User: The target is the UPF0235 protein CLIBASIA_00580 from Liberibacter asiaticus: MCNVIVRLIPNAKKSGIASLEIPKDTSDTIHMKIKVTATPQKGKANKAMLAMLAKKLALSKSSLRMLSKQSSPLKIIYIDKDCKEITELLQNNDSLTL

The starting binder is a nanobody, numbered sequentially along its chain: QVQLQESGGGLVQAGGSLRLSCAASGRGFRIPVMGWYRQAPGKERELVATIVSPSYKEYADSVRGRFTIARDNAKNTVYLQMNSLNPEDTAVYYCNARAVPISTLEPYSYWGQGTQVTVSS

Structure prediction before any mutation:
């Protein structure tokens, strides 16, 4: 299982994972910067982020749990998949910036 | 269930320091997030600090630079080092754990009973 810390950028021209960082001191946490085209209002950007992550990871929505408040500047997402599997999936597919 | 046990509160002079501790116990969950909140009389409970890992800590603006949060994952214990205390820091401090049961994956917040911190001038 993995704790994903996301800096979410709404109102972007394209959706995608802009960066991926793996902390050296832990195997249970990864950091991402995510862009979405959705606006930040009414949780639209949060919903778009979760939908995009679920799709890219081939996971059901129920495997992703947002632990942070919707208004928080950094999002804490609990994913029911090991951090190693997530990073391998994203790095081996050109799901990052290519 | 997760049970939280807080310690380290008390009375201290302005400019002094205290260290709060909170141990989490229980089986069948992971605890991705731990933190501290506080509530002064007549005020709403407010965030003080949260921690996921050494790479992710969050502080309220009012305590940034004075308070340090740390976590020992082997002991499931969160610490709050409070330096340069002033009377406005007087509150009940609550430990918080955001836990995910391994069986259901449905997250839940657990709270300690609170520990009083009183800063006299």
């Amino acid at each position: 299982m993995c704790n994903v810390i996301v800096r979410l950028i709404p109102n972007a021209k394209k959706s995608g994972i802009a960066s991926l960082e793996i902390p050296k001191d832990t195997s249970d946490t990864i950091h991402m910067k995510i862009k979405v085209t959705a606006t930040p209002q009414k949780g639209k950007a949060n919903k778009a982020m979760l939908a995009m992550l679920a799709k890219k990871l081939a996971l059901s929505k129920s495997s992703l749990r947002m632990l942070s408040k919707q208004s928080s500047p950094l999002k804490i997402i609990y994913i029911d998949k090991d951090c190693k599997e997530i990073t391998e999936l994203l790095q081996n597919n050109d799901s990052l910036t290519l | 269930q997760v049970q939280l046990q807080e310690s380290g509160g008390g009375l201290v002079q302005a400019g002094g320091s205290l260290r709060l501790s909170c141990a989490a116990s229980g089986r069948g969950f992971r605890i991705p997030v731990m933190g501290w909140y506080r509530q002064a009389p007549g005020k709403e409970r407010e965030l003080v600090a949260t921690i996921v890992s050494p790479s992710y800590k969050e502080y309220a603006d009012s305590v940034r630079g004075r308070f340090t949060i740390a976590r020992d994952n082997a002991k499931n214990t969160v610490y709050l080092q409070m330096n340069s205390l002033n009377p406005e820091d007087t509150a009940v401090y609550y430990c918080n754990a955001r836990a995910v049961p391994i069986s259901t994956l449905e997250p839940y917040s657990y709270w300690g009973q609170g520990t009083q911190v009183t800063v006299s001038s």

Advisor: Every structure and effect on binding here is a model's prediction, with no assay behind it.

User: Do the binder substitutions Arg30 to Ser in CDR1 and Tyr56 to Pro in CDR2 together improve or worsen binding?

Advisor: They greatly worsen predicted binding, so the starting design remains the incumbent. Arg30 rests on target Met1, and Tyr56 covers the hydrophobic strand residues Ile5, Leu74 and Ile76 of the target. The mutant cannot be placed reliably. Proline removes the aromatic ring and constrains the backbone, but either substitution could be responsible.

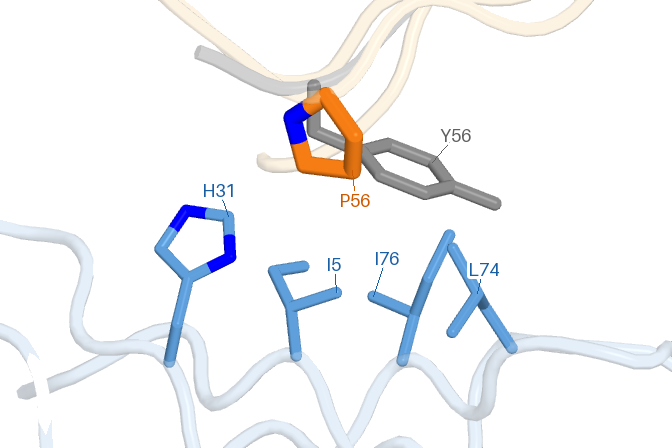
Tyr56 to Pro is laid onto the earlier pose, with the old side chain gray, the new one orange, and target Ile5, His31, Leu74 and Ile76 blue. The close-ups each come from a single predicted structure, whose polar contacts are dashed; only those that persist from model to model count as bonds in the text.

User: Is Val100 to Trp with Pro107 to Ile, both in CDR3, bad news for binding?

Advisor: Yes, very bad news in the prediction. Val100 lies against target Tyr78, and Pro107 against target Arg65 and Leu67, whereas the mutant has no dependable binding position. Tryptophan may be too bulky, or the loop may need proline's rigidity.

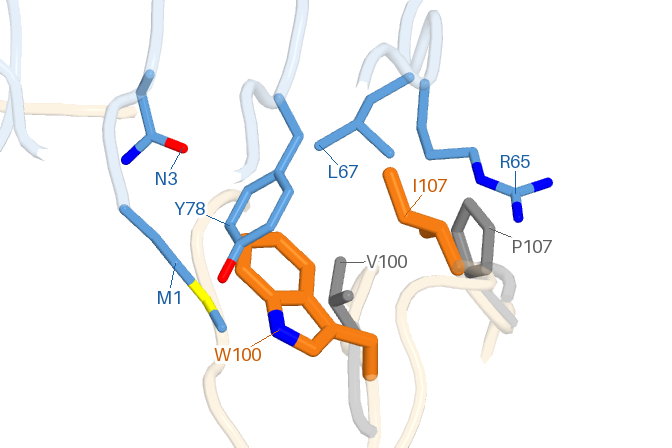
Val100 to Trp and Pro107 to Ile are overlaid on the earlier pose near target Arg65, Leu67 and Tyr78.

User: Is Arg98 to Phe in CDR3 an upgrade?

Advisor: No, a predicted downgrade. Arg98 hydrogen-bonds to the backbone of target Leu67, which a phenylalanine side chain cannot do. The rigid ring may also fit poorly, though the mutant's placement is too uncertain to tell.

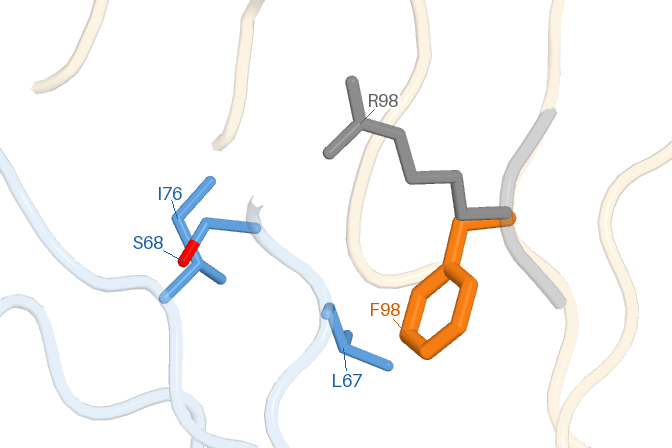
Arg98 to Phe is superimposed on the earlier pose beside target Leu67, Ser68 and Ile76.

User: Assess whether the Val52 to Ile mutant, in CDR2, is likely to gain or lose affinity.

Advisor: It is predicted to lose a great deal. Val52 nestles against target Asn3, Ile5 and Ile76, and with isoleucine no convincing complex emerges. Such a cost for one extra carbon suggests a tight space.

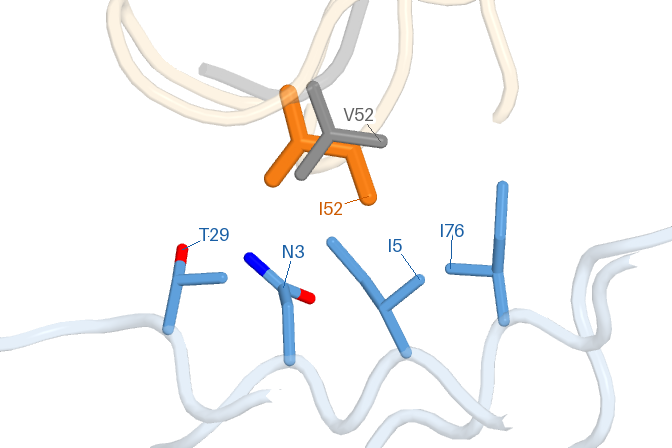
Val52 to Ile is shown with target Asn3, Ile5, Thr29 and Ile76.

User: If the incumbent acquires Leu105 to Phe in CDR3, which direction does binding move?

Advisor: Sharply upward, by prediction, and this mutant becomes the incumbent. Leu105 touches target Asp80 and makes a backbone hydrogen bond to target Arg65. Phenylalanine keeps both and also packs against target Met1, Ser63, Arg65, Tyr78 and Ile79, so its broad ring seems to fill space that leucine leaves empty. Elsewhere, binder Ser53 gains a hydrogen bond to target Thr29.

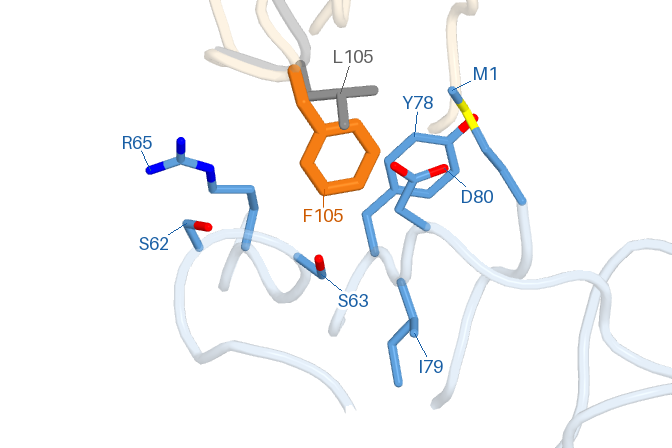
Leu105 to Phe appears among target Met1, Ser63, Arg65, Tyr78, Ile79 and Asp80.

User: Can you tell me whether Lys57 to Ala in CDR2 improves or worsens binding?

Advisor: It worsens modelled binding and is not kept. Neither side chain contacts the target steadily, so the effect is probably indirect. Binder Glu58 gains contact with target Leu74, but Ser53 loses its bond to target Thr29, and Ser55 loses both its contact with target Pro23 and its hydrogen bond to target His31.

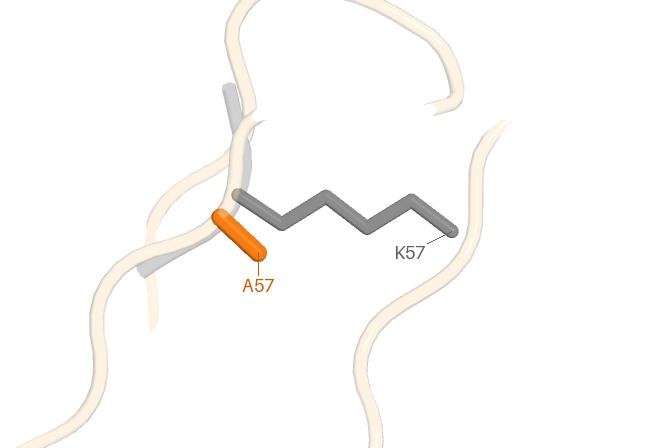
Lys57 to Ala is shown with no target residue close enough to draw.

User: Is Arg98 to Ile with Pro101 to Ser, both in CDR3, bad news?

Advisor: No, it is predicted to be good news, and both join the incumbent. Ile98 trades arginine's backbone hydrogen bond for packing against target Leu67, a plausible hydrophobic match. Position 101 has no lasting contact before or after, while binder Pro54 now reaches target Asp25. Serine could still alter the loop, so neither substitution earns sole credit.

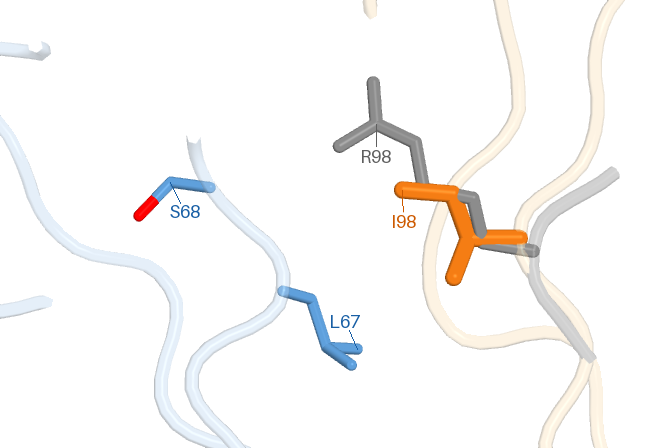
Arg98 to Ile is shown beside target Leu67 and Ser68.

User: Is Val33 to Phe in CDR1 an upgrade?

Advisor: No, a computed downgrade. Valine touches target Leu67 and Ile76, while phenylalanine keeps only Ile76. Binder Arg30 also comes off target Tyr78, and binder Pro107 off Leu67, as though the ring pushes its neighbours away.

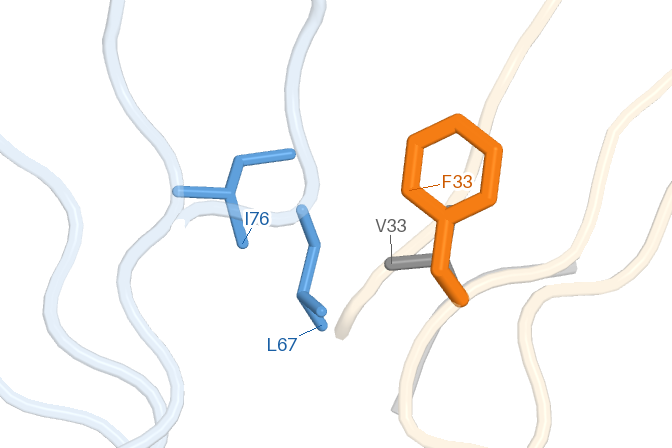
Val33 to Phe appears next to target Leu67 and Ile76.

User: Is a mutant with Arg30 to Ile and Ile98 to Trp likely to gain or lose affinity?

Advisor: It is expected to lose heavily. Arg30 lies against target Met1 and Tyr78, whereas Ile30 only grazes Tyr78. Trp98 keeps contact with target Leu67, bonds to its backbone and reaches target Ser68, yet binder Pro54 and Ser55 lose their contacts. Local gains in CDR3 may come at the expense of CDR2.

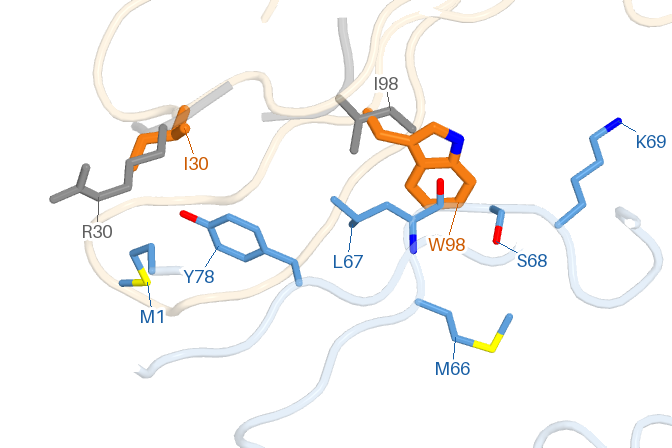
Arg30 to Ile and Ile98 to Trp are shown with target Met1, Leu67, Ser68 and Tyr78.

User: Suppose the incumbent acquires Arg30 to Lys and Ile98 to Leu. Which way does binding move?

Advisor: Probably nowhere; the prediction stays about flat, and the incumbent stands. Lys30 retains target Met1 and Tyr78, and Leu98 retains target Leu67, although binder Pro107 loses that residue. Both substitutions preserve charge and approximate size, which may explain the tolerance.

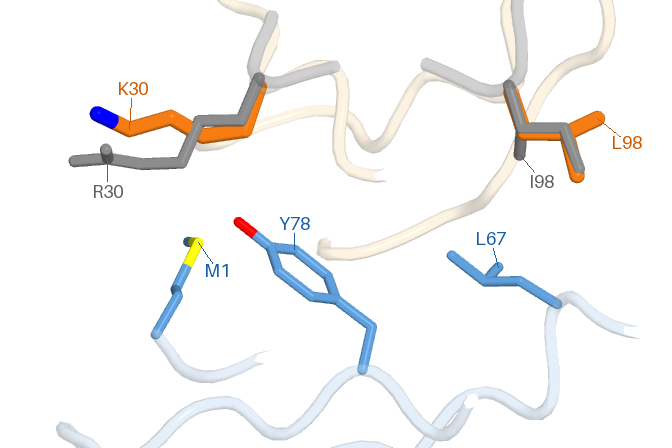
Arg30 to Lys and Ile98 to Leu appear with target Met1, Leu67 and Tyr78.

User: Does Tyr56 to Phe with Phe105 to Arg improve or worsen binding?

Advisor: It severely worsens predicted binding, and the nanobody docks differently. Phe105 is surrounded by target Met1, Ser63 to Arg65 and Tyr78 to Asp80; Arg105 instead touches target Asp28 and makes a backbone hydrogen bond to target Asn3. Phe56 keeps target Leu74 but exchanges Ile5 and Ile76 for Arg7, His31, Met32 and Lys33. A charge may not suit the site of Phe105, though the lost tyrosine hydroxyl could also matter.

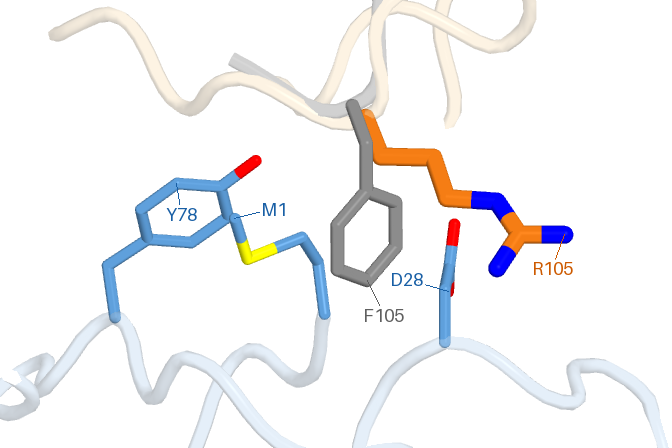
Phe105 to Arg is shown with the old binder laid onto the new pose, near target Met1, Asp28 and Tyr78.

User: Is Phe105 to Leu, on its own, bad news for binding?

Advisor: Yes, bad news as modelled. Leucine holds on to target Ser63, Arg65 and Asp80, including the backbone bond, but gives up Met1, Leu64, Tyr78 and Ile79. Binder Pro54 also leaves target Asp25. This points to the ring's hydrophobic reach as its advantage.

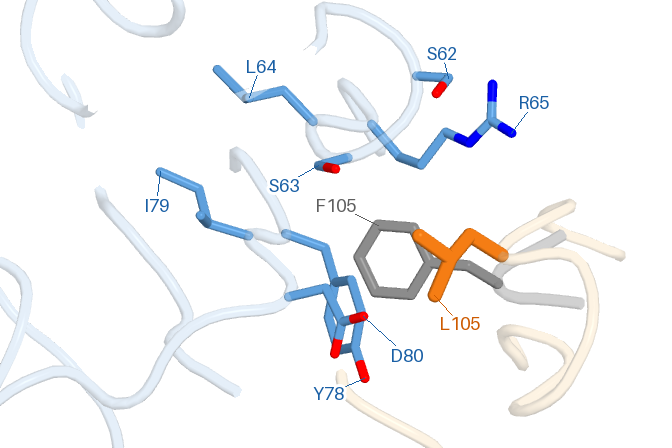
Phe105 to Leu appears among target Ser63, Leu64, Arg65, Tyr78, Ile79 and Asp80.

User: Is Arg30 to Asn with Val52 to Gly an upgrade?

Advisor: No, a large predicted downgrade, with no trustworthy bound arrangement. Asparagine may be too short to span target Met1 and Tyr78, and glycine removes the side chain that meets target Asn3, Ile5 and Ile76. Their effects cannot be separated.

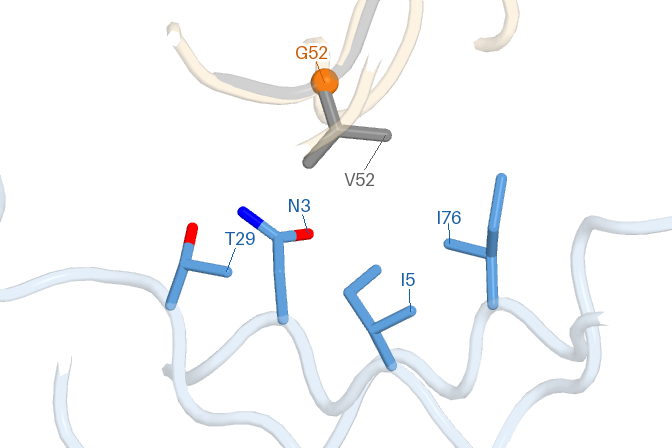
Val52 to Gly is laid onto the earlier pose near target Asn3, Ile5, Thr29 and Ile76.

User: Assess whether Ile98 to Asn with Pro107 to Ala is likely to gain or lose affinity.

Advisor: It is predicted to lose affinity. Both original residues press on target Leu67; polar Asn98 only brushes it, and Ala107 keeps just target Arg65. Binder Arg30, Pro54 and Ser55 also shed contacts. Uncovering the target's leucine is a plausible cause.

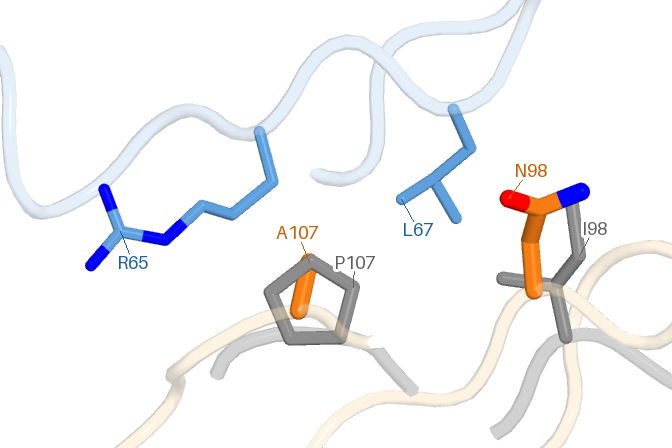
Ile98 to Asn and Pro107 to Ala are shown beside target Arg65 and Leu67.

User: If the incumbent acquires Arg30 to Trp, where does binding go?

Advisor: Steeply downward, in the prediction. Arginine's flexible chain lies along target Met1 and Tyr78, while the mutant finds no reliable position. The bulky indole probably fits poorly, or the positive charge may matter.

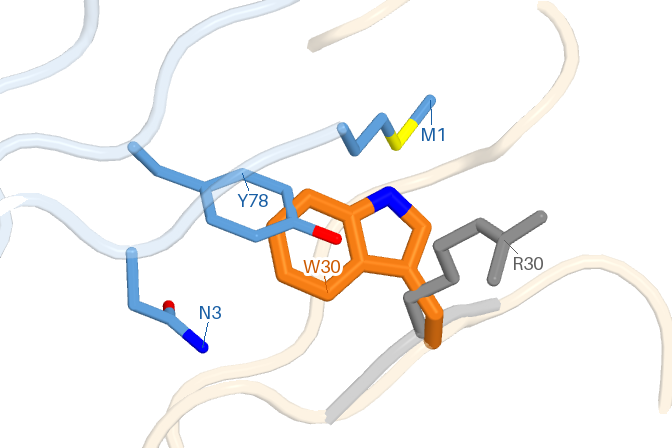
Arg30 to Trp is overlaid on the earlier pose near target Met1, Asn3 and Tyr78.

User: Does Pro54 to Lys with Lys57 to Ala, both in CDR2, improve or worsen binding?

Advisor: It improves predicted binding, and both enter the incumbent. Pro54's contact with target Asp25 disappears, and neither new residue touches the target steadily. Binder Ser53 gains a hydrogen bond to target Asp28 and Tyr56 reaches target His31, while Arg30 loses target Tyr78 and Ser55 loses target Pro23 and His31. This exchange does not clearly explain the gain. Since Lys57 to Ala alone hurts an earlier incumbent, its effect may depend on its neighbours.

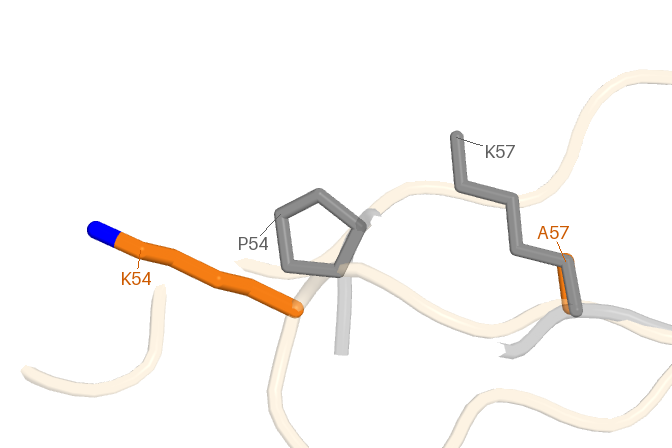
Pro54 to Lys and Lys57 to Ala are shown with the old binder laid onto the new pose and no target residue near enough to draw.

User: In this incumbent, is Phe105 to Leu bad news?

Advisor: Yes, it is bad news for computed binding, so phenylalanine stays. Leucine keeps only the backbone bond to target Arg65 and contact with target Asp80, and binder Pro107 slips off Arg65. Again the smaller side chain appears to underfill the site.

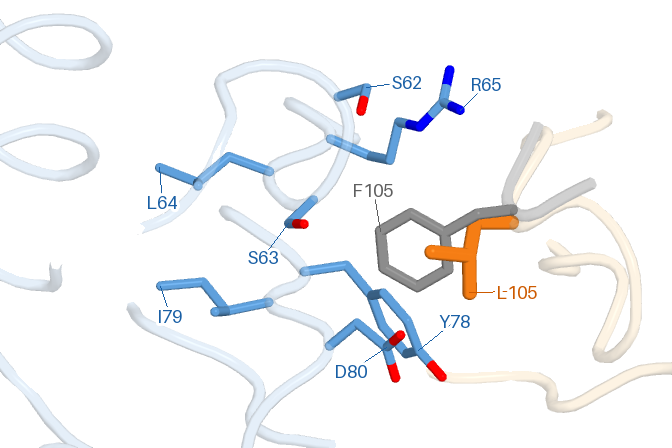
Phe105 to Leu is shown with target Ser63, Leu64, Arg65, Tyr78, Ile79 and Asp80.

User: Which design is best overall?

Advisor: The incumbent carrying Pro54 to Lys, Lys57 to Ala, Arg98 to Ile, Pro101 to Ser and Leu105 to Phe. It has a confidently modelled interface and is predicted to bind far better than the start: QVQLQESGGGLVQAGGSLRLSCAASGRGFRIPVMGWYRQAPGKERELVATIVSKSYAEYADSVRGRFTIARDNAKNTVYLQMNSLNPEDTAVYYCNAIAVSISTFEPYSYWGQGTQVTVSS

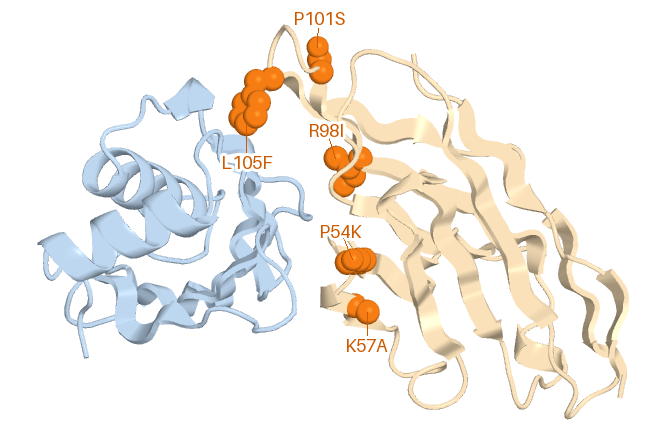
The whole final complex shows the target in pale blue, the binder in pale orange and the side chains that differ from the start as orange spheres.

User: What does this target want from a binder?

Advisor: The predictions most clearly favor phenylalanine at binder position 105, between target Met1, Ser63 to Arg65 and Tyr78 to Asp80. Nearby, binder Glu106 forms a salt bridge with target Arg65, and binder Pro32 and Val100 cover target Tyr78, though no mutant tests these individually.

Around target Leu67, they favor modest hydrophobic side chains on the binder: Val33, Pro107, and isoleucine or probably leucine at 98. On the target strands bearing Asn3, Ile5, Leu74 and Ile76, they favor keeping the binder's compact Val52 and aromatic Tyr56. Binder position 30, beside target Met1, seems to suit a long, flexible, positive residue, either arginine or lysine.

They argue against extra bulk at 30, 33 and 52, aromatic rings at 98, and shrinking 105 to leucine. Small or polar replacements around target Leu67 also fare poorly when paired. Binder positions 54 and 57 deserve attention too, since substitutions there can shift predicted binding without making any steady contact of their own.